The binder covers a surface of the Enterococcus YopX family protein made of an exposed strand edge, hydrophobic side chains and charged loops.

Target: MVPKFRGRNIETGEWVYGHLFYFDDGRHFISPTGTDVVGGYGGAPAKYRLENLVCFEITPKTLGQSTGLKDKNGVDIFEGDIVKILGSDLEESFATVVFAEGAFCVDHKNLGVEFEFLYFIDSSMDV

Starting 63-residue minibinder: SATLGGLPVYVISKDPGAEEFLRNMSRESKIRQLELLLRWARERGDPRAARRHARALRRLRAQ

Predicted structure:
């Protein structure tokens, strides 16, 4: 199961992965409570209990959304990750994963004064 | 697995220190990377990306 969001715990600095809660005062919290509600009865949704929800406040600048994609080593890719793109000639380029123009892209702003976007187009599958 | 125009992608860092790494890249390394991006755009038939990369490359070389 791939969590939707991550952020750095504001007290410990460690990554917290899970569900995002956002408040009007600007505070952000992530709850690592997993969702394992699968295959319930086909009627109305069950009421969920919120009394045991564990939340950690996170540093807002570190907030990142899951792309839903894995890298070539099977590592889950999140917004804000630094990635290496390897060319056929074994040359390397580095970029930051961003969400822009309705898609997850790489951002090469470190290479110049302009924003450059390359879209993630393919998902390589084992078949 | 995720690719960029058919090229493999690898996560190399998930923390803020990696951004400083990118900022501290040498000008020469940046030029080489833009040359790669330009070549890759031409190889995949993306003339809009090629024009953007060529423009960025010209600006960086003029610094």
């Amino acid at each position: 199961m791939v969590p939707k969001f991550r952020g750095r715990n504001i007290e410990t600095g460690e990554w917290v992965y899970g569900h995002l809660f956002y408040f009007d005062d600007g505070r952000h919290f992530i709850s690592p409570t997993g969702t394992d509600v699968v295959g319930g009865y086909g009627g109305a949704p069950a009421k969920y209990r919120l009394e045991n929800l564990v939340c950690f406040e996170i540093t807002p600048k570190t907030l990142g959304q899951s792309t839903g994609l894995k890298d070539k080593n099977g590592v889950d890719i999140f917004e804000g990750d630094i990635v290496k793109i390897l060319g056929s000639d074994l040359e390397e380029s580095f970029a930051t994963v961003v969400f822009a123009e309705g898609a997850f892209c790489v951002d090469h702003k470190n290479l110049g004064v302009e924003f450059e976007f390359l879209y993630f187009i393919d998902s390589s599958m084992d078949v | 697995s995720a690719t960029l125009g058919g090229l493999p992608v690898y996560v190399i860092s998930k923390d803020p220190g990696a951004e400083e790494f990118l900022r501290n890249m040498s000008r020469e390394s940046k030029i080489r990377q833009l040359e790669l991006l330009l070549r890759w755009a031409r190889e995949r038939g993306d003339p809009r990306a090629a024009r953007r990369h060529a423009r960025a490359l010209r600006r960086l070389r003029a610094q």

The binder pairs its strand with that edge and rests its helices alongside. All structures and binding effects here are computed, not measured. Each variant mutates the incumbent, the best binder so far, and only improvements carry forward.

## Variant 1

Problem: Ile12→Val + Glu19→Trp: keep, cut, or indifferent?

Solution: Indifferent; predicted binding is flat. Valine preserves the strand's backbone bond to target Ile82 and its packing against Val83 and Phe94. Tryptophan, in the first helix, adds contacts with target Lys109 and Asn110 without net benefit.

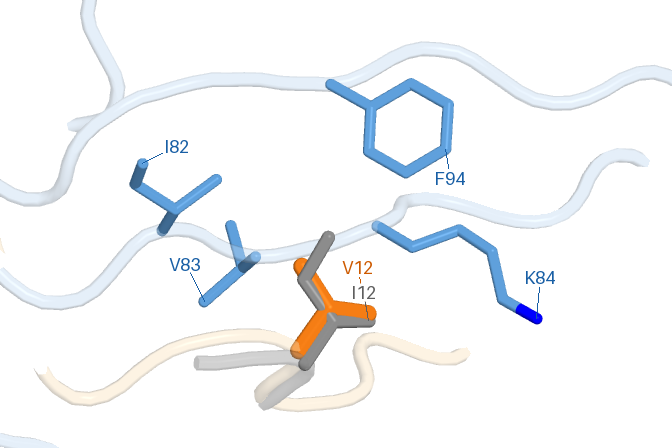
Ile12→Val, old side chain gray and new orange, beside target Ile82, Val83 and Phe94 in blue. Each close-up shows one of several predicted models, with close polar atoms joined by dashes; some don't hold up in repeat predictions, and the text doesn't count them.

## Variant 2

Problem: Is Gly6→Asn + Pro8→Phe + Tyr10→Trp a good or bad idea?

Solution: Bad; predicted binding drops. Asparagine makes no lasting contact, phenylalanine merely repeats proline's contacts, and tryptophan loses target Asn73. The strand's extra bulk apparently finds nothing to fill.

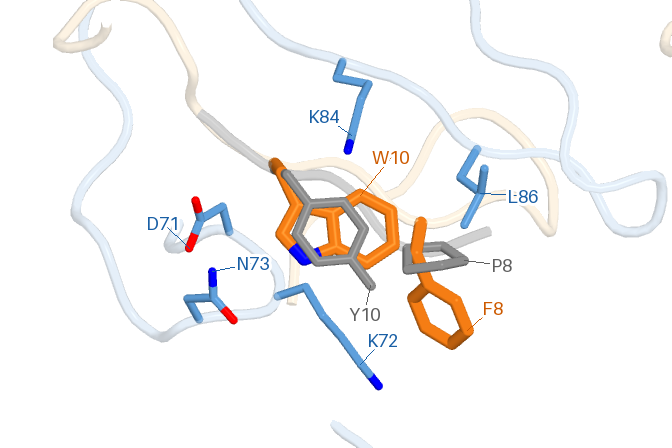
Pro8→Phe + Tyr10→Trp near target Lys72, Asn73 and Leu86.

## Variant 3

Problem: Is Ala2→Phe + Lys14→Arg likely to make the binder stickier?

Solution: No, predicted binding is about unchanged. Phenylalanine reaches target Ile77 and Ile121, while arginine trades a salt bridge with target Asp81 for a hydrogen bond to Tyr17. These loop changes may cancel.

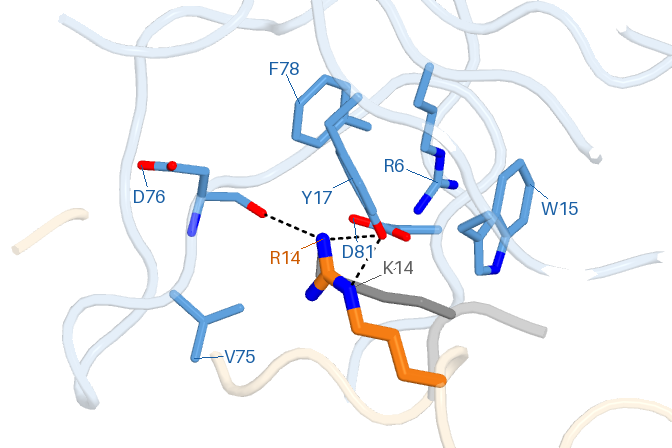
Lys14→Arg near target Tyr17 and Asp81.

## Variant 4

Problem: What is the call on Tyr10→Phe + Ile12→Gly?

Solution: Cut; predicted binding worsens greatly. Glycine gives up the backbone bond and hydrophobic packing around target Ile82, probably loosening the strand. The binder shifts, and phenylalanine lands against different target residues.

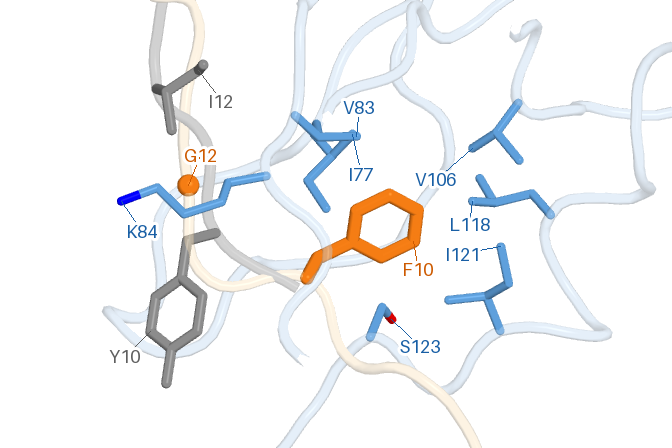
Tyr10→Phe + Ile12→Gly with target Ile77, Val83 and Lys84.

## Variant 5

Problem: Leu22→Asp + Gln33→Tyr: good idea or bad?

Solution: Bad; predicted affinity falls sharply. Aspartate loses leucine's packing against target Ile82 and Phe94, a greasy patch ill suited to charge. Tyrosine adds packing from the second helix but forfeits hydrogen bonds to target Ser93 and Phe94.

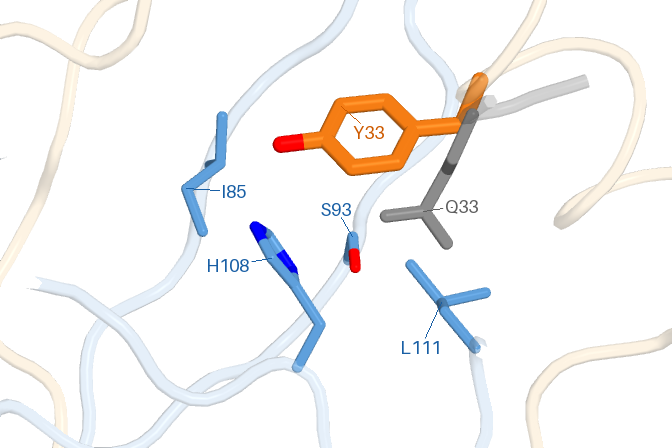
Gln33→Tyr near target Ser93 and His108, with the old binder overlaid on the new pose.

## Variant 6

Problem: Should Gly17→Asp + Arg52→Gln tighten binding?

Solution: Yes, predicted binding improves, making this the incumbent. Glutamine, in the third helix, exchanges a salt bridge with target Glu116 for packing against Val113 and Glu114. Aspartate makes no lasting contact, but the binder's N-terminus gains backbone bonds, so the benefit may be indirect.

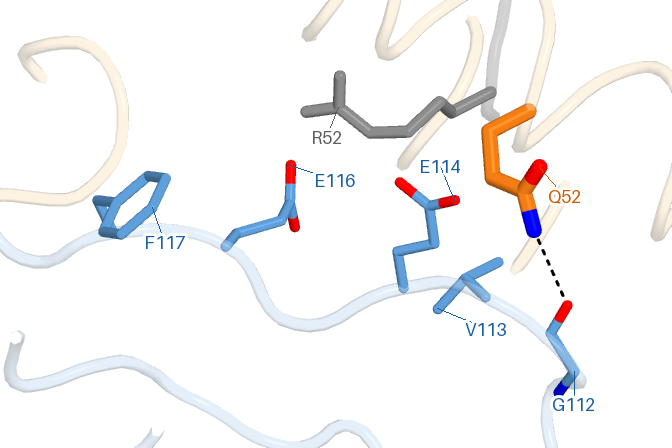
Arg52→Gln near target Val113, Glu114 and Glu116.

## Variant 7

Problem: Keep or cut Lys30→Arg + Leu37→Met + Arg39→Gln?

Solution: Cut; modelled binding worsens. Arginine and methionine broaden the second helix's contacts around target Leu111, but glutamine reduces a salt bridge with target Asp89 to a hydrogen bond, possibly outweighing those gains.

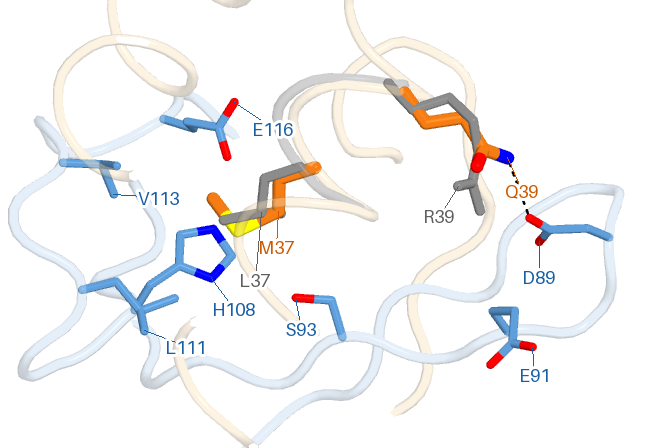
Leu37→Met + Arg39→Gln near target Asp89, His108 and Leu111.

## Variant 8

Problem: Is Thr3→Pro + Gln52→Arg a good idea?

Solution: No; predicted binding drops. Proline, lacking an amide hydrogen, loses threonine's bonds to target Tyr119, and neighbouring binder residues lose backbone bonds too. Arginine's salt bridge with target Glu114 apparently cannot compensate.

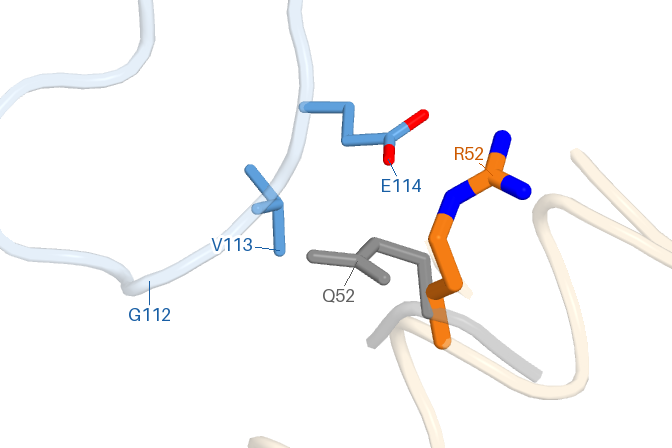
Gln52→Arg near target Val113 and Glu114.

## Variant 9

Problem: Is Tyr10→Asn + Val11→Met likely to be stickier?

Solution: No, it is predicted to be less sticky. Both strand positions retain their backbone bonds, but the tyrosine ring's packing against target Lys72, Asn73, Lys84 and Leu86 disappears, as does valine's against Asp71. Backbone pairing alone seems insufficient.

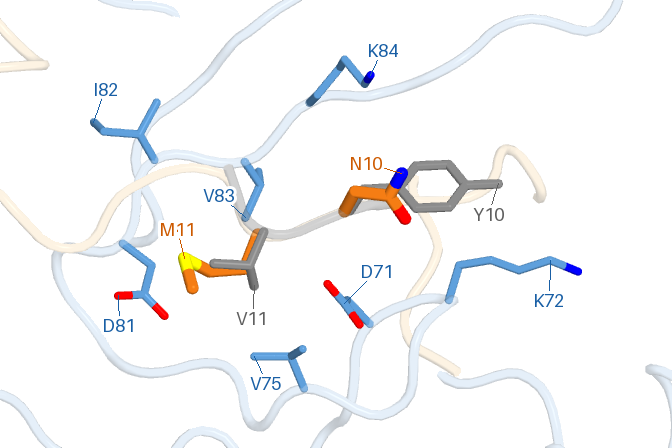
Tyr10→Asn + Val11→Met near target Asp71, Lys72 and Lys84.

## Variant 10

Problem: Glu19→Asn + His53→Tyr: keep, cut, or indifferent?

Solution: Keep; predicted binding improves, giving a new incumbent. Tyrosine hydrogen-bonds to target His108 and Tyr119 and lies against the latter, replacing histidine's contacts with Val113 and Glu116. Its longer reach may outweigh position 19's lost salt bridge with target Lys109.

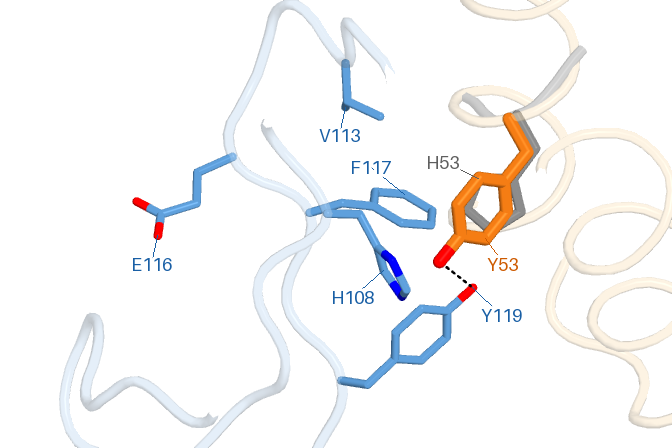
His53→Tyr near target His108, Glu116 and Tyr119.

## Variant 11

Problem: Pro16→Lys + Ala18→Thr: good or bad for binding?

Solution: Bad; predicted binding drops steeply. Lysine meets target Thr96 instead of Trp15 and Gly80, and threonine finds no stable partner. Proline's rigidity may have organised this loop, since binder Lys14 also loses contacts.

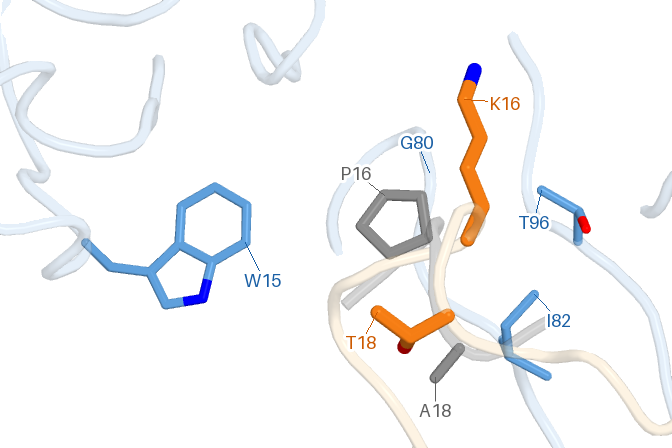
Pro16→Lys + Ala18→Thr near target Trp15, Gly80 and Thr96.

## Variant 12

Problem: Should Leu34→Ile + Tyr53→Phe + Ala56→Met strengthen the grip?

Solution: No, the predicted grip is far weaker. Isoleucine only grazes target Leu111, and phenylalanine, without a hydroxyl, loses the hydrogen bonds to target His108 and Tyr119. Either loss could outweigh methionine's packing against target Val113.

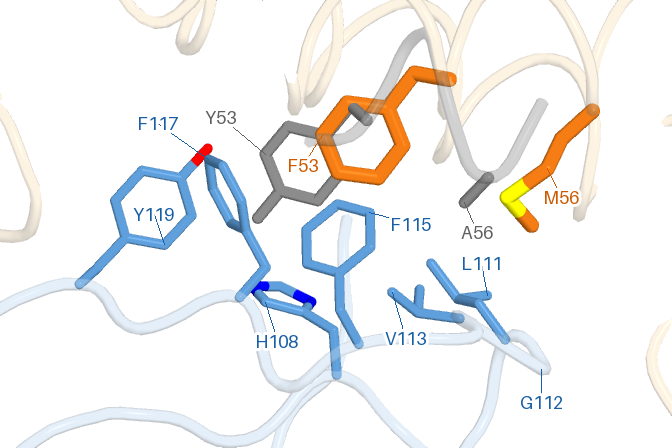
Tyr53→Phe + Ala56→Met near target His108, Val113 and Tyr119.

## Variant 13

Problem: What is the call on Leu36→Gln + Leu60→Glu?

Solution: Cut; computed binding is much worse. Local contacts do not explain it: position 36 still touches target Glu91, and position 60 has no steady partner either way. Losing two leucines might unsettle the binder's helices.

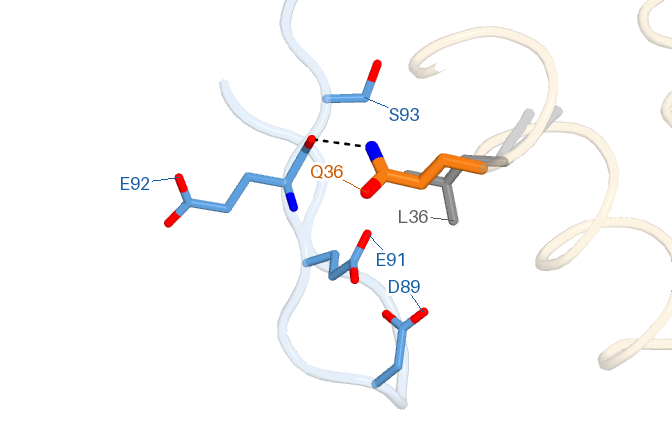
Leu36→Gln near target Glu91.

## Variant 14

Problem: Is Val11→Ile + Ser29→Glu + Trp40→Asn a good or bad idea?

Solution: Good; predicted affinity rises, and this becomes the incumbent. Isoleucine packs against target Ile77 instead of Asp81, plausibly a better hydrophobic match. Glutamate just brushes target Phe94, and asparagine abandons tryptophan's broad contacts around target Gly87, which appear dispensable in this combination.

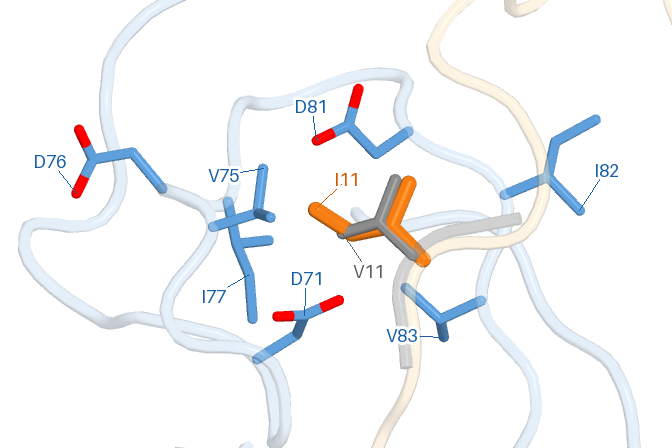
Val11→Ile near target Val75, Ile77 and Asp81.

## Variant 15

Problem: Is Lys14→Leu + Ala18→Asn likely to make the binder stickier?

Solution: No, weaker binding is expected. Leucine touches target Trp15 but cannot reproduce lysine's salt bridge with Asp81 or hydrogen bond to Asp76, the probable cost. Asparagine, like alanine, hardly reaches target Ile82.

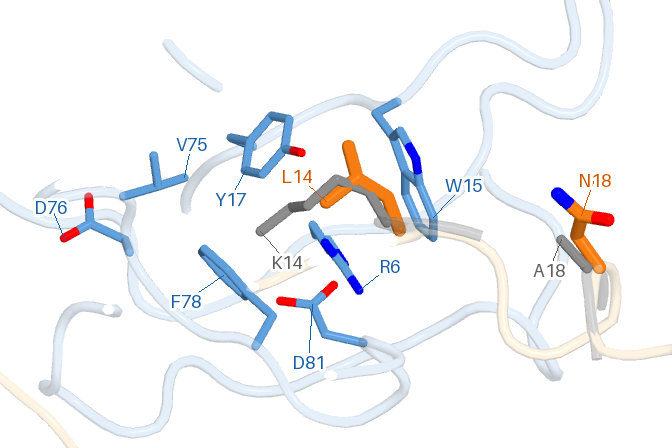
Lys14→Leu + Ala18→Asn with target Trp15, Asp76 and Asp81.

## Variant 16

Problem: Phe21→Leu + Arg32→Lys: keep, cut, or indifferent?

Solution: Cut; predicted binding worsens. Phenylalanine spans target Ile82 and Phe94, whereas the smaller leucine reaches only Phe94. Position 32 stays unengaged, but binder Lys14 loses its salt bridge, which may contribute.

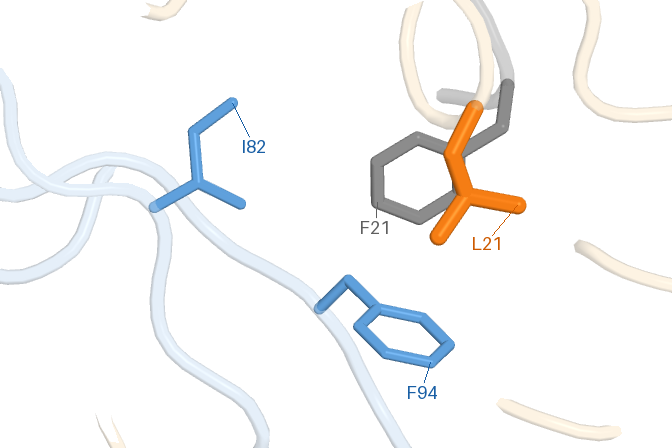
Phe21→Leu beside target Ile82 and Phe94.

## What the target wants

Variant 14 is the overall best, predicted to bind far better than the start. It carries Val11→Ile + Gly17→Asp + Glu19→Asn + Ser29→Glu + Trp40→Asn + Arg52→Gln + His53→Tyr.

Final design: SATLGGLPVYIISKDPDANEFLRNMSREEKIRQLELLLRNARERGDPRAARQYARALRRLRAQ

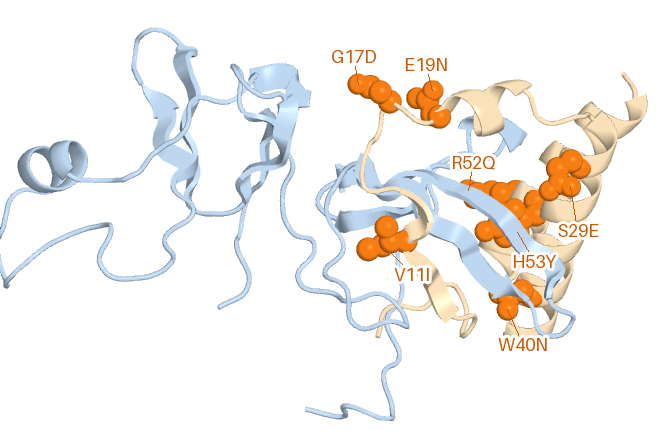
The final complex, target pale blue and binder pale orange, with mutated side chains as orange spheres.

Because mutations come in groups, individual preferences are inferences. The predictions favor a binder strand paired along target Ile82 to Leu86, with tyrosine at 10 and branched hydrophobic residues at 11 and 12. The following loop does best with a positive hydrogen-bond donor at 14 and proline at 16.

In the binder's helices, they favor hydrophobic Phe21 and Leu22 over target Phe94, hydrogen-bonding glutamine at 33 and leucine at 34. Glutamine at 52 and tyrosine at 53 also accompany gains, although that tyrosine's hydrogen bonds give way to packing against target Val113 in the final model.

They discourage glycine or a small polar residue at the strand's packing positions, proline at 3, charge at 22, and replacing binder Leu36 and Leu60 together with polar residues.